# Side-chain swaps in a nanobody against EspC

The target is the excreted virulence factor EspC, and the binder is a 117-residue nanobody. All structures and outcomes here are a structural model's predictions, plausible but untested by experiment.

Target sequence: MLEEKLDTLSQMMAQHMARPFPPGFRGLNIEDEDMVMLDADAYGWATRVLKGPLSAQYRSGLAQLTLACERVLPAIDDQYAAQYYEHVHDMVVLAAEIESLREK

Starting design: QVQLVESGGGLVQAGGSLRLSCAASGIDISLYSMAWYRQDPGKQRALVARIYSFGVTKYDDSVKGRFTISRDNAKNTVHLQMNSLKPEDTAVYYCNAYYSAPGVEYWGQGTQVTVSS

Co-folded model of the target and the binder:
Amino acid sequence: MLEEKLDTLSQMMAQHMARPFPPGFRGLNIEDEDMVMLDADAYGWATRVLKGPLSAQYRSGLAQLTLACERVLPAIDDQYAAQYYEHVHDMVVLAAEIESLREK
Amino acid sequence: QVQLVESGGGLVQAGGSLRLSCAASGIDISLYSMAWYRQDPGKQRALVARIYSFGVTKYDDSVKGRFTISRDNAKNTVHLQMNSLKPEDTAVYYCNAYYSAPGVEYWGQGTQVTVSS
């Protein structure tokens, strides 16, 4: 259950790294989010979750990332970029789900 | 084998309404971003409306306020309520499903919408 979700997250992160960053998104802000930083933060938090449980103070960071992804996605017009950030969102959601299971 | 089957298209007078349905099999749409695209002859398919797995919607500017996309995960269906139809809404409408891991996309066969003046 938990181990299966960790394996899935690891696979999603590998898939993410294989995708080129969307052309034209360096330096772009959407809905007050720096698109490079959103990507980097999501990857960094997912990496931390793969290494072990987060402390309670850091779990709010995953929730904030989820909300940021959900705010920016409808404003992305480019289909490739939209799919790229949908994958980012799904990684963050799975990471948050893993942390929720660890609290039990 | 994934299938998306559209229905609800047809001929309608300008100002009228249609409700398109997309029945999915072989996938659980709760994990998918679902969308409706339209295609005019000789052109690429264009996004009309999208509903993400998390429930947020996105619309092409030309249909905002007139069309509503919705999903029913329990019935594994997606709908497009099309109100205040105009002749320029005439097109073939396609259901689309996208799942980010592993980045897979599925398409229906399309349903014709024809709006007469």

Residues are numbered sequentially along each chain, not by an antibody scheme, and swaps always refer to the binder.

The starting design sits on a largely helical surface. In its CDR2 loop, Tyr52 rests on the target's Glu86, Phe54 on Glu70, Leu73 and His89, and Val56 on Pro74. The binder's Lys58 forms a salt bridge with the target's Asp77 and a hydrogen bond to the Ile76 backbone. In CDR3, Tyr98 lies against the target's Gln83 and Glu86, Ser100 hydrogen-bonds to His87 and Asp90, and Ala101 meets Met12. This design is the first lead.

Design 1. Ser53Ala/Phe54Trp, applied to this binder, yields a looser predicted binder, with no reliable placement on the target. Ser53 has no steady contact to lose, so the bulkier tryptophan may fit poorly against the target's Glu70, Leu73 and His89, though neither swap is tested alone.

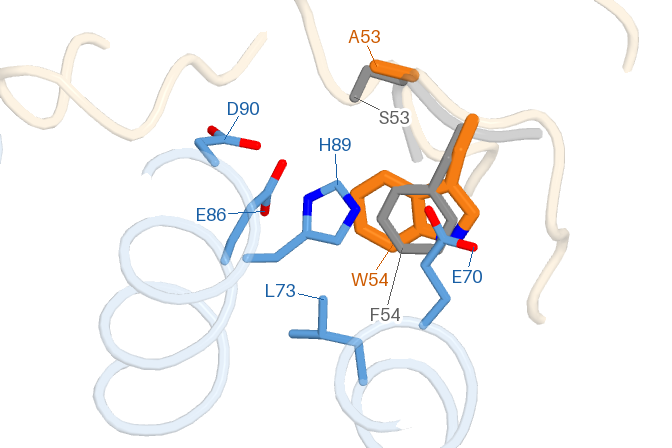
Ser53Ala/Phe54Trp near the target's Glu70, Leu73 and His89, with old side chains gray, new ones orange and target residues blue. Each close-up shows one of several predicted models, with close polar atoms joined by dashes; the discussion ignores those that don't recur across predictions.

Design 2. Given Ser33Thr/Ser53Lys/Thr57Ile, the variant is expected to surpass the current lead in binding. In CDR1, Thr33 hydrogen-bonds to the target's Glu86, which serine only grazed, while Lys53 gains a salt bridge to the target's Asp90. Position 57 still just brushes the target's Pro74, and Lys58 moves its backbone hydrogen bond from Ile76 to Pro74. Polar partners for the acidic side chains probably explain the gain. All three swaps carry forward.

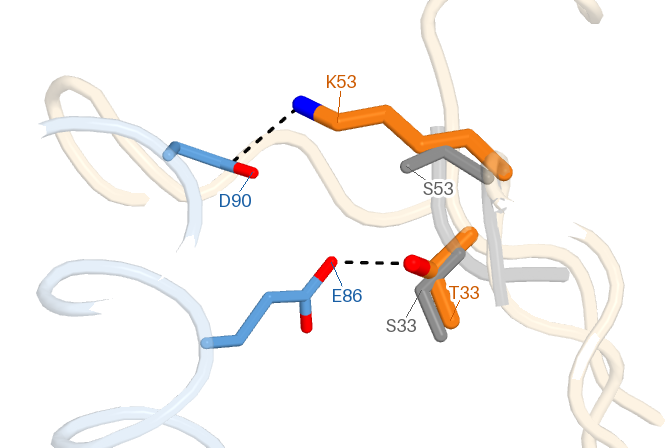
Ser33Thr and Ser53Lys with the target's Glu86 and Asp90.

Design 3. Tyr52His/Phe54His/Ser100Ile is predicted to be highly unfavorable for binding, and the model finds no convincing pose. Smaller, more polar histidines replace the rings covering the target's Leu73, and isoleucine lacks the hydroxyl that Ser100 offers the target's Asp90.

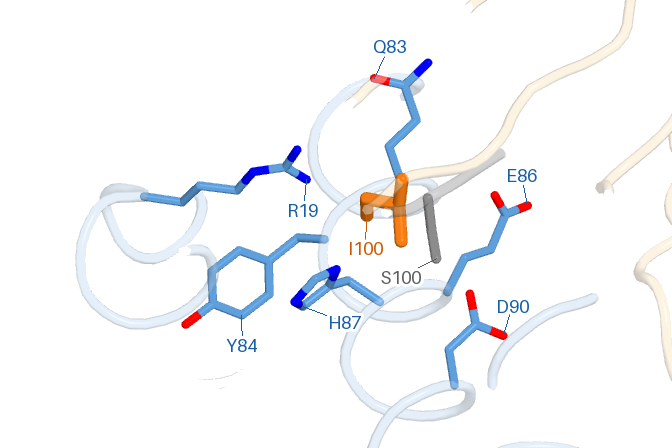
Ser100Ile near the target's Glu86, His87 and Asp90.

Design 4. Phe54Ile/Tyr98Val/Ser100Pro leaves the nanobody a much weaker binder in the model, its position uncertain. Branched aliphatic side chains replace flat rings, including the one against the target's Gln83 and Glu86. Proline has neither serine's hydroxyl nor its backbone NH, so it probably cannot keep the bonds to the target's Asp90 and His87.

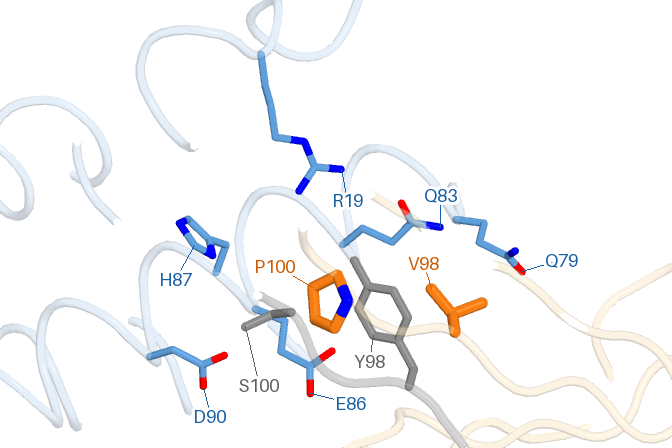
Tyr98Val and Ser100Pro near the target's Gln83, Glu86, His87 and Asp90.

Design 5. Arg50Lys/Val56Asn/Lys58Tyr yields a far looser predicted binder, and the pose shifts. Lys50, like the arginine, hardly reaches the target. Asn56 gains hydrogen bonds to the target's Leu73 and Ile76 backbone, but Tyr58 settles on Gln79 and gives up the Asp77 salt bridge. The binder's Tyr52 leaves the target's Leu73, and Tyr98 leaves Gln83 and Glu86. The new bonds apparently cannot repay these losses.

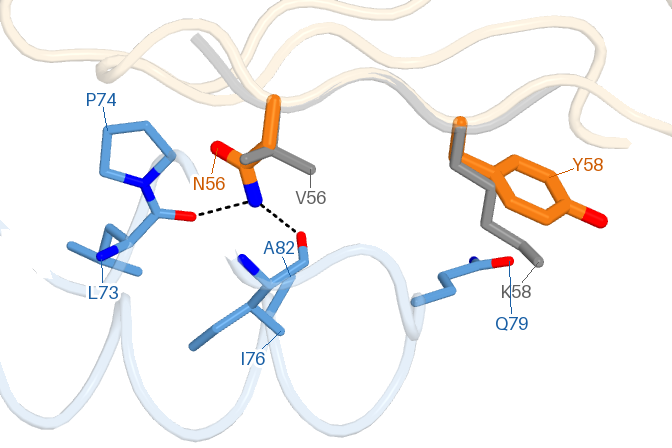
Val56Asn and Lys58Tyr near the target's Leu73, Pro74, Ile76 and Gln79, with the old binder laid onto the new pose.

Design 6. With Arg50Lys/Tyr52Ile/Ala101Thr, the variant is expected to fall far short of the current lead, and it docks in no dependable way. Arg50 is peripheral, and Ala101 meets only the target's Met12. Losing the Tyr52 ring from the target's Leu73 and Glu86 is a plausible cause, though not isolated.

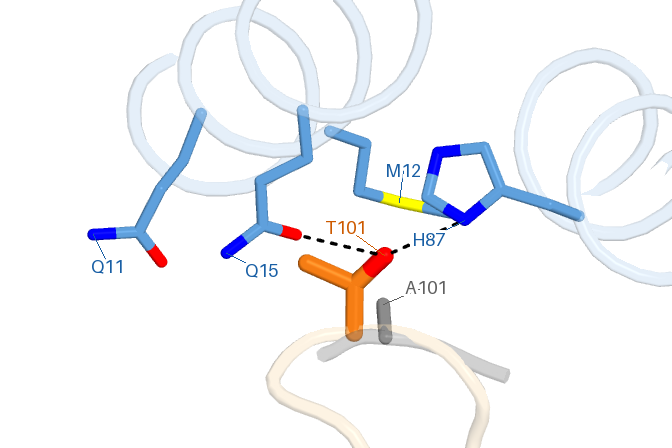
Ala101Thr near the target's Met12, Gln15 and His87.

Design 7. Ala101Pro/Pro102Thr is predicted to be favorable for binding. Position 101 trades the target's Met12 for packing on Asp90, position 102 loses its faint touch on Gln15, and Ser100 stops packing on His87. These contacts do not obviously explain the gain; moving the rigid proline may shape CDR3 better. Both swaps join the current lead.

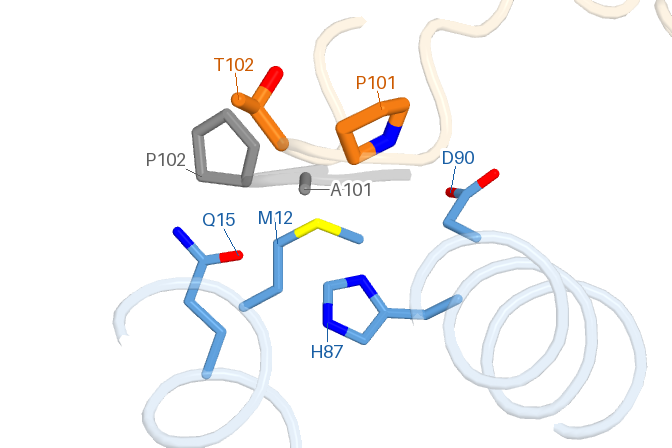
Ala101Pro and Pro102Thr with the target's Met12, Gln15, His87 and Asp90.

Design 8. Phe54Tyr/Lys58Thr/Ser100Arg leaves a much weaker predicted binder with no settled pose. Tyrosine adds a hydroxyl to the ring beside the target's Leu73, and threonine has no charge for Asp77. Arginine could in principle pair with the target's Asp90, but may be too large for serine's place.

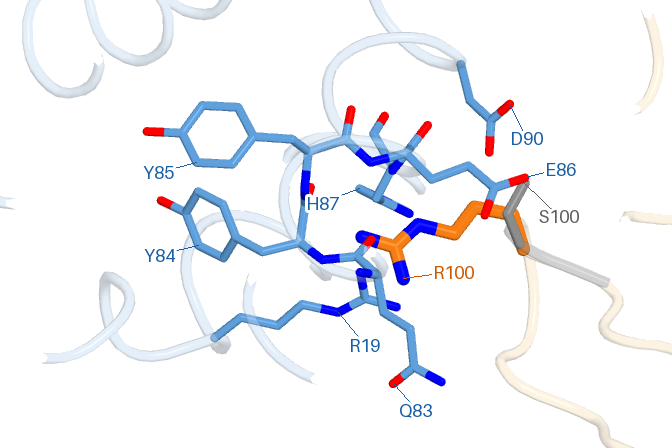
Ser100Arg near the target's Glu86, His87 and Asp90, with the variant laid onto the earlier design's pose.

Design 9. Thr33Ile/Lys58Arg yields a far looser binder in the model, which cannot place it with confidence. Isoleucine cannot hydrogen-bond to the target's Glu86. Arginine keeps the positive charge, but its broad tip may fit poorly by the target's Pro74 and Asp77. Either swap could be responsible.

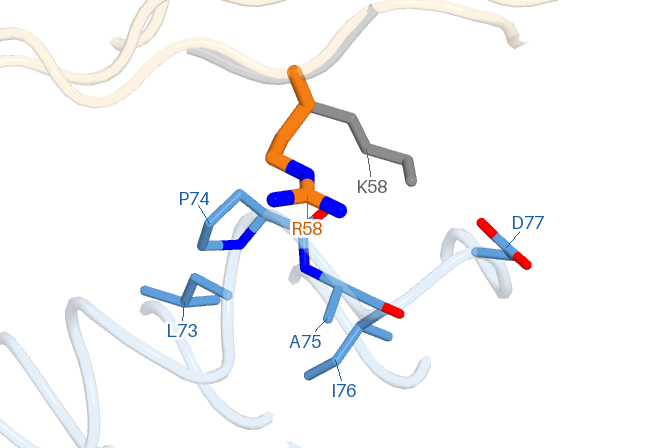
Lys58Arg near the target's Pro74 and Asp77, with the variant laid onto the earlier design's pose.

Design 10. Given Phe54Tyr/Lys58Ser, binding is expected to fall well below the current lead's. The ring at 54 keeps the target's His89 but moves from Glu70 and Leu73 to Asp90 and Val93, while the binder's Pro101 loses its contact with Asp90. Ser58 still bonds to the target's Pro74 backbone but forms no salt bridge with Asp77. Both the displaced ring and the missing charge may matter.

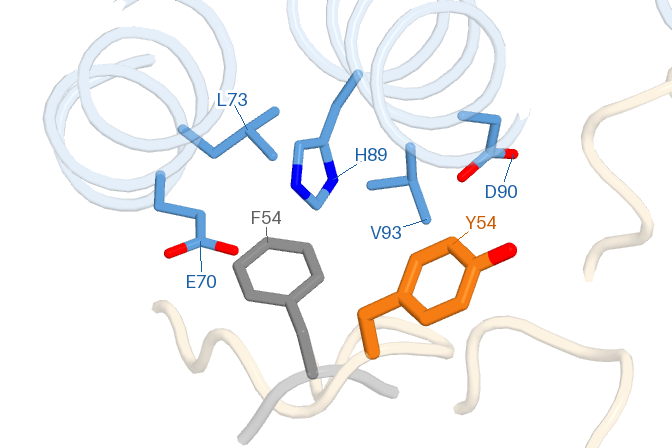
Phe54Tyr among the target's Glu70, Leu73, His89, Asp90 and Val93.

Design 11. Val56Ala/Pro101Ile is predicted to be neutral for binding. Alanine still meets the target's Pro74, and isoleucine keeps Asp90 while reaching Met12. The binder's Lys58 loses its bond to the Pro74 backbone but packs on Asp77. Both positions seem tolerant, unless opposing effects cancel. The current lead stays.

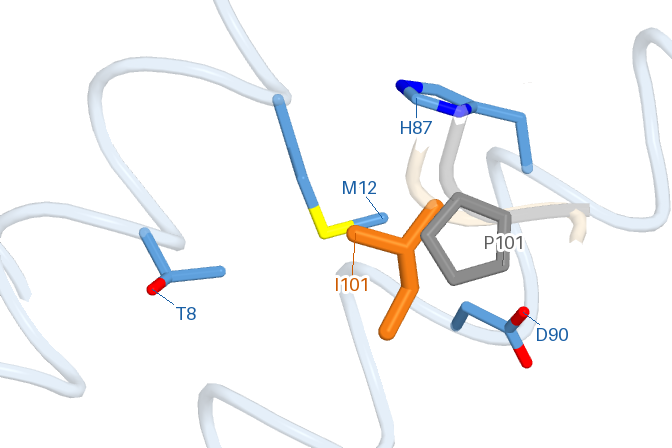
Pro101Ile with the target's Met12 and Asp90.

Design 12. Thr33Asn/Ser100His leaves a much weaker predicted binder, without a trustworthy pose. The outgoing hydroxyls bond to the target's Glu86 and Asp90, respectively. Both replacements can donate hydrogen bonds, which suggests that size and geometry matter at one or both sites.

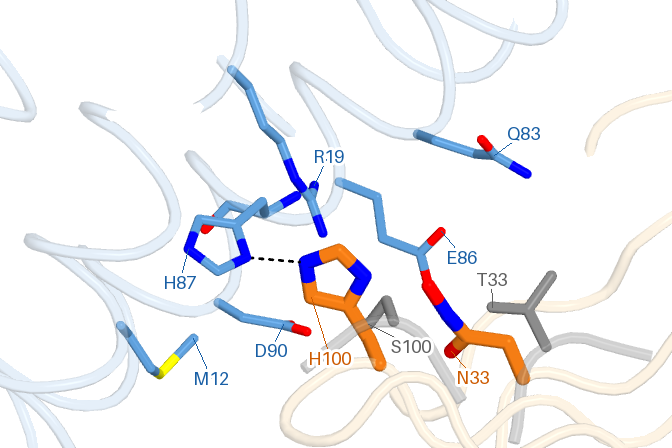
Thr33Asn and Ser100His near the target's Glu86, His87 and Asp90.

Design 13. Phe54Ile/Tyr98Thr yields a far looser predicted binder. Ile54 keeps the target's Glu70 and His89 but misses Leu73. Thr98 stays on the target's Gln83 and bonds to Gln79, and the binder's Arg50 gains bonds to the Ile76 and Asp77 backbone. However, Ser100 and Pro101 let go of the target's Asp90, and Lys58 loses its Pro74 bond. The rings may help seat the neighboring residues.

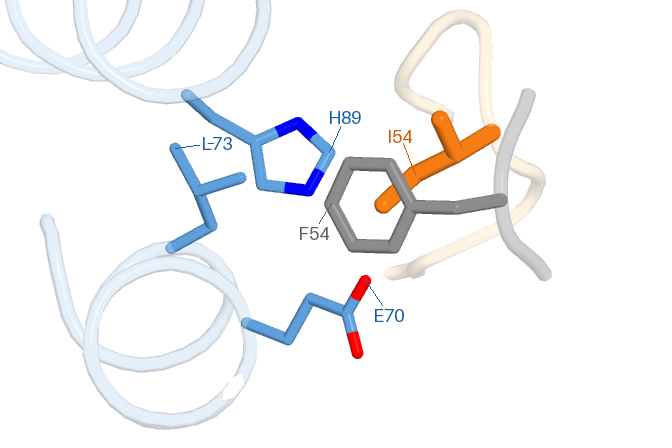
Phe54Ile with the target's Glu70, Leu73 and His89.

Design 14. With Phe54Glu/Ser100Thr, the variant is expected to bind far less well than the current lead, and no clear pose emerges. Glutamate brings a negative charge toward the target's Glu70 and greasy Leu73, probably a poor match. Threonine keeps the hydroxyl for the target's Asp90 but adds a methyl, whose own effect is unknown.

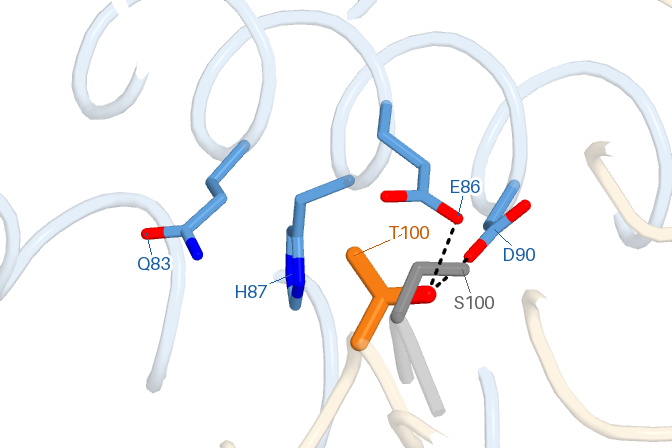
Ser100Thr near the target's Glu86, His87 and Asp90.

Design 15. Tyr98Arg/Ser100Pro is predicted to be strongly unfavorable for binding, and the docking is unresolved. A flexible, charged chain replaces the ring on the target's Gln83, and proline again removes the hydroxyl that bonds to Asp90.

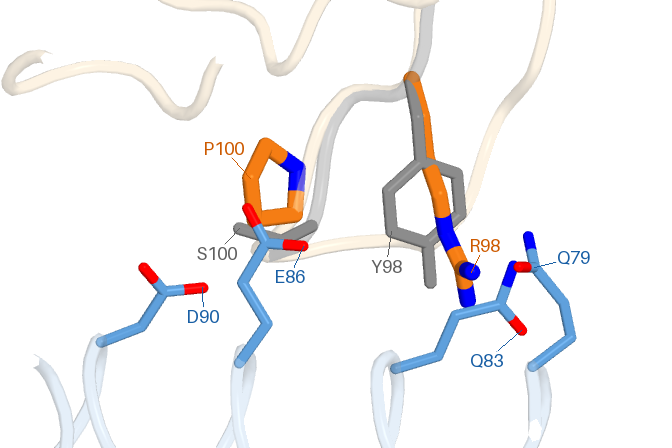
Tyr98Arg and Ser100Pro near the target's Gln83, Glu86 and Asp90, with the variant laid onto the earlier design's pose.

Design 16. Tyr52Met/Lys58Tyr/Ser100Asn leaves a much weaker binder in the model, with no credible placement. The swaps remove the ring on the target's Leu73 and Glu86, the charge facing Asp77 and the compact donor to Asp90, so the cost cannot be assigned to one site.

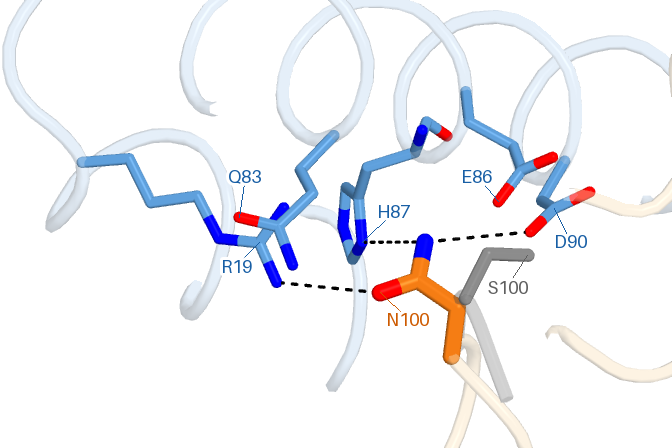
Ser100Asn near the target's Glu86, His87 and Asp90.

Design 17. Tyr98Trp, applied alone, yields a far looser predicted binder. Tryptophan still lies on the target's Gln83, and the binder's Ser100 gains a bond to the His87 backbone. But Lys58 loses its bond to the target's Pro74, and Pro101 comes off Asp90. The larger ring may nudge the whole binder; being aromatic is apparently not enough here.

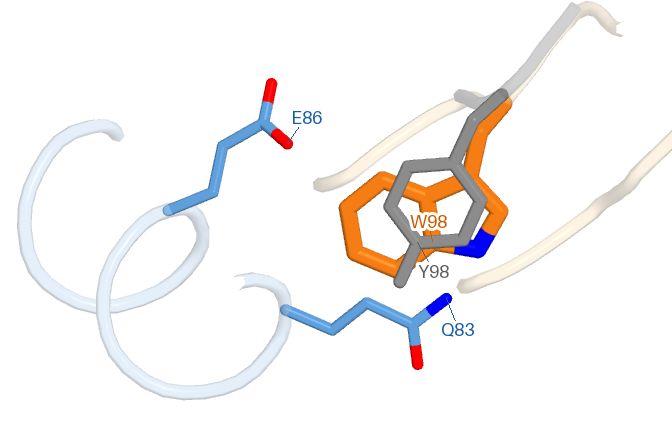
Tyr98Trp with the target's Gln83 and Glu86.

Design 18. Given Val56Lys, the variant is expected to outdo the current lead in binding. Lysine packs on the target's Pro74 as valine did. The binder's Tyr52 gains a hydrogen bond to the target's Leu73 backbone, and Lys58 adds packing on Asp77. Lys56 forms no salt bridge, so the gain may reflect better seating of CDR2 or general attraction to this acidic surface. The swap carries forward.

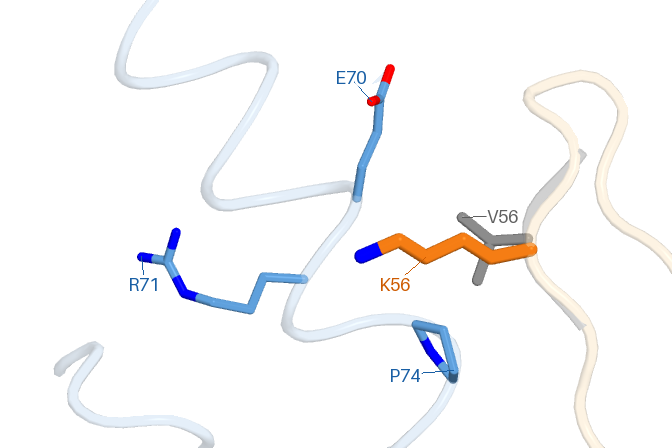
Val56Lys with the target's Glu70, Arg71 and Pro74.

Design 19. Phe54Gly/Lys58Glu/Tyr98Gln is predicted to be very unfavorable for binding, and the model cannot settle on a pose. The rings on the target's Leu73 and Gln83 are gone, and the reversed charge at 58 would likely repel the target's Asp77.

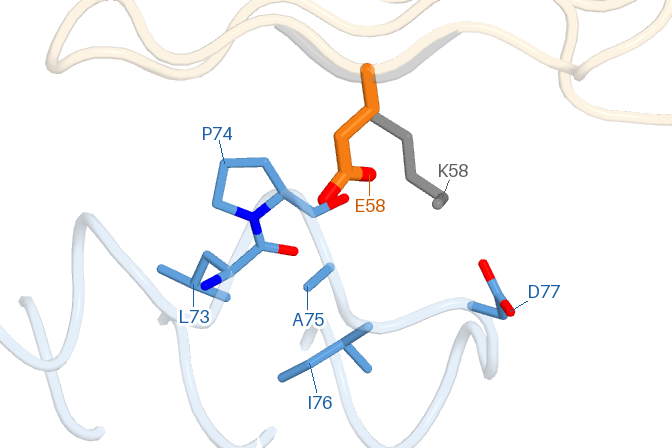
Lys58Glu near the target's Pro74 and Asp77, with the variant laid onto the earlier design's pose.

The best overall is design 18, which carries Ser33Thr/Ser53Lys/Val56Lys/Thr57Ile/Ala101Pro/Pro102Thr. It is predicted to bind far better than the starting design, through a confidently modelled interface.

Final design: QVQLVESGGGLVQAGGSLRLSCAASGIDISLYTMAWYRQDPGKQRALVARIYKFGKIKYDDSVKGRFTISRDNAKNTVHLQMNSLKPEDTAVYYCNAYYSPTGVEYWGQGTQVTVSS

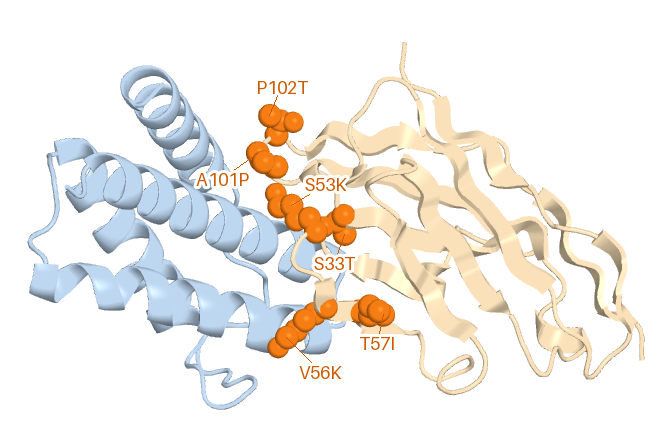
The final complex, with the target pale blue, the binder pale orange and side chains that differ from the start as orange spheres.

For this target, the predictions favor a binder that pairs each key acidic residue with a fitting partner: Lys58 for the target's Asp77, Lys53 and the small Ser100 for Asp90, and Thr33 for Glu86. They also favor keeping the binder's rings as they are: Phe54 on the target's Glu70, Leu73 and His89, Tyr52 on Leu73 and Glu86, and Tyr98 on Gln83 and Glu86. The binder's Tyr37 and Arg50 complete the final interface with hydrogen bonds to the target's Gln79.

Binder positions 56 and 101 appear more adaptable, with lysine favored over the target's Pro74 and proline or isoleucine accommodated against Asp90. The predictions argue against resizing the rings, enlarging Ser100, replacing Lys58 or bringing negative charge to this acidic face. Most of these warnings rest on combined swaps, and only the cost of Tyr98Trp and the benefit of Val56Lys are isolated.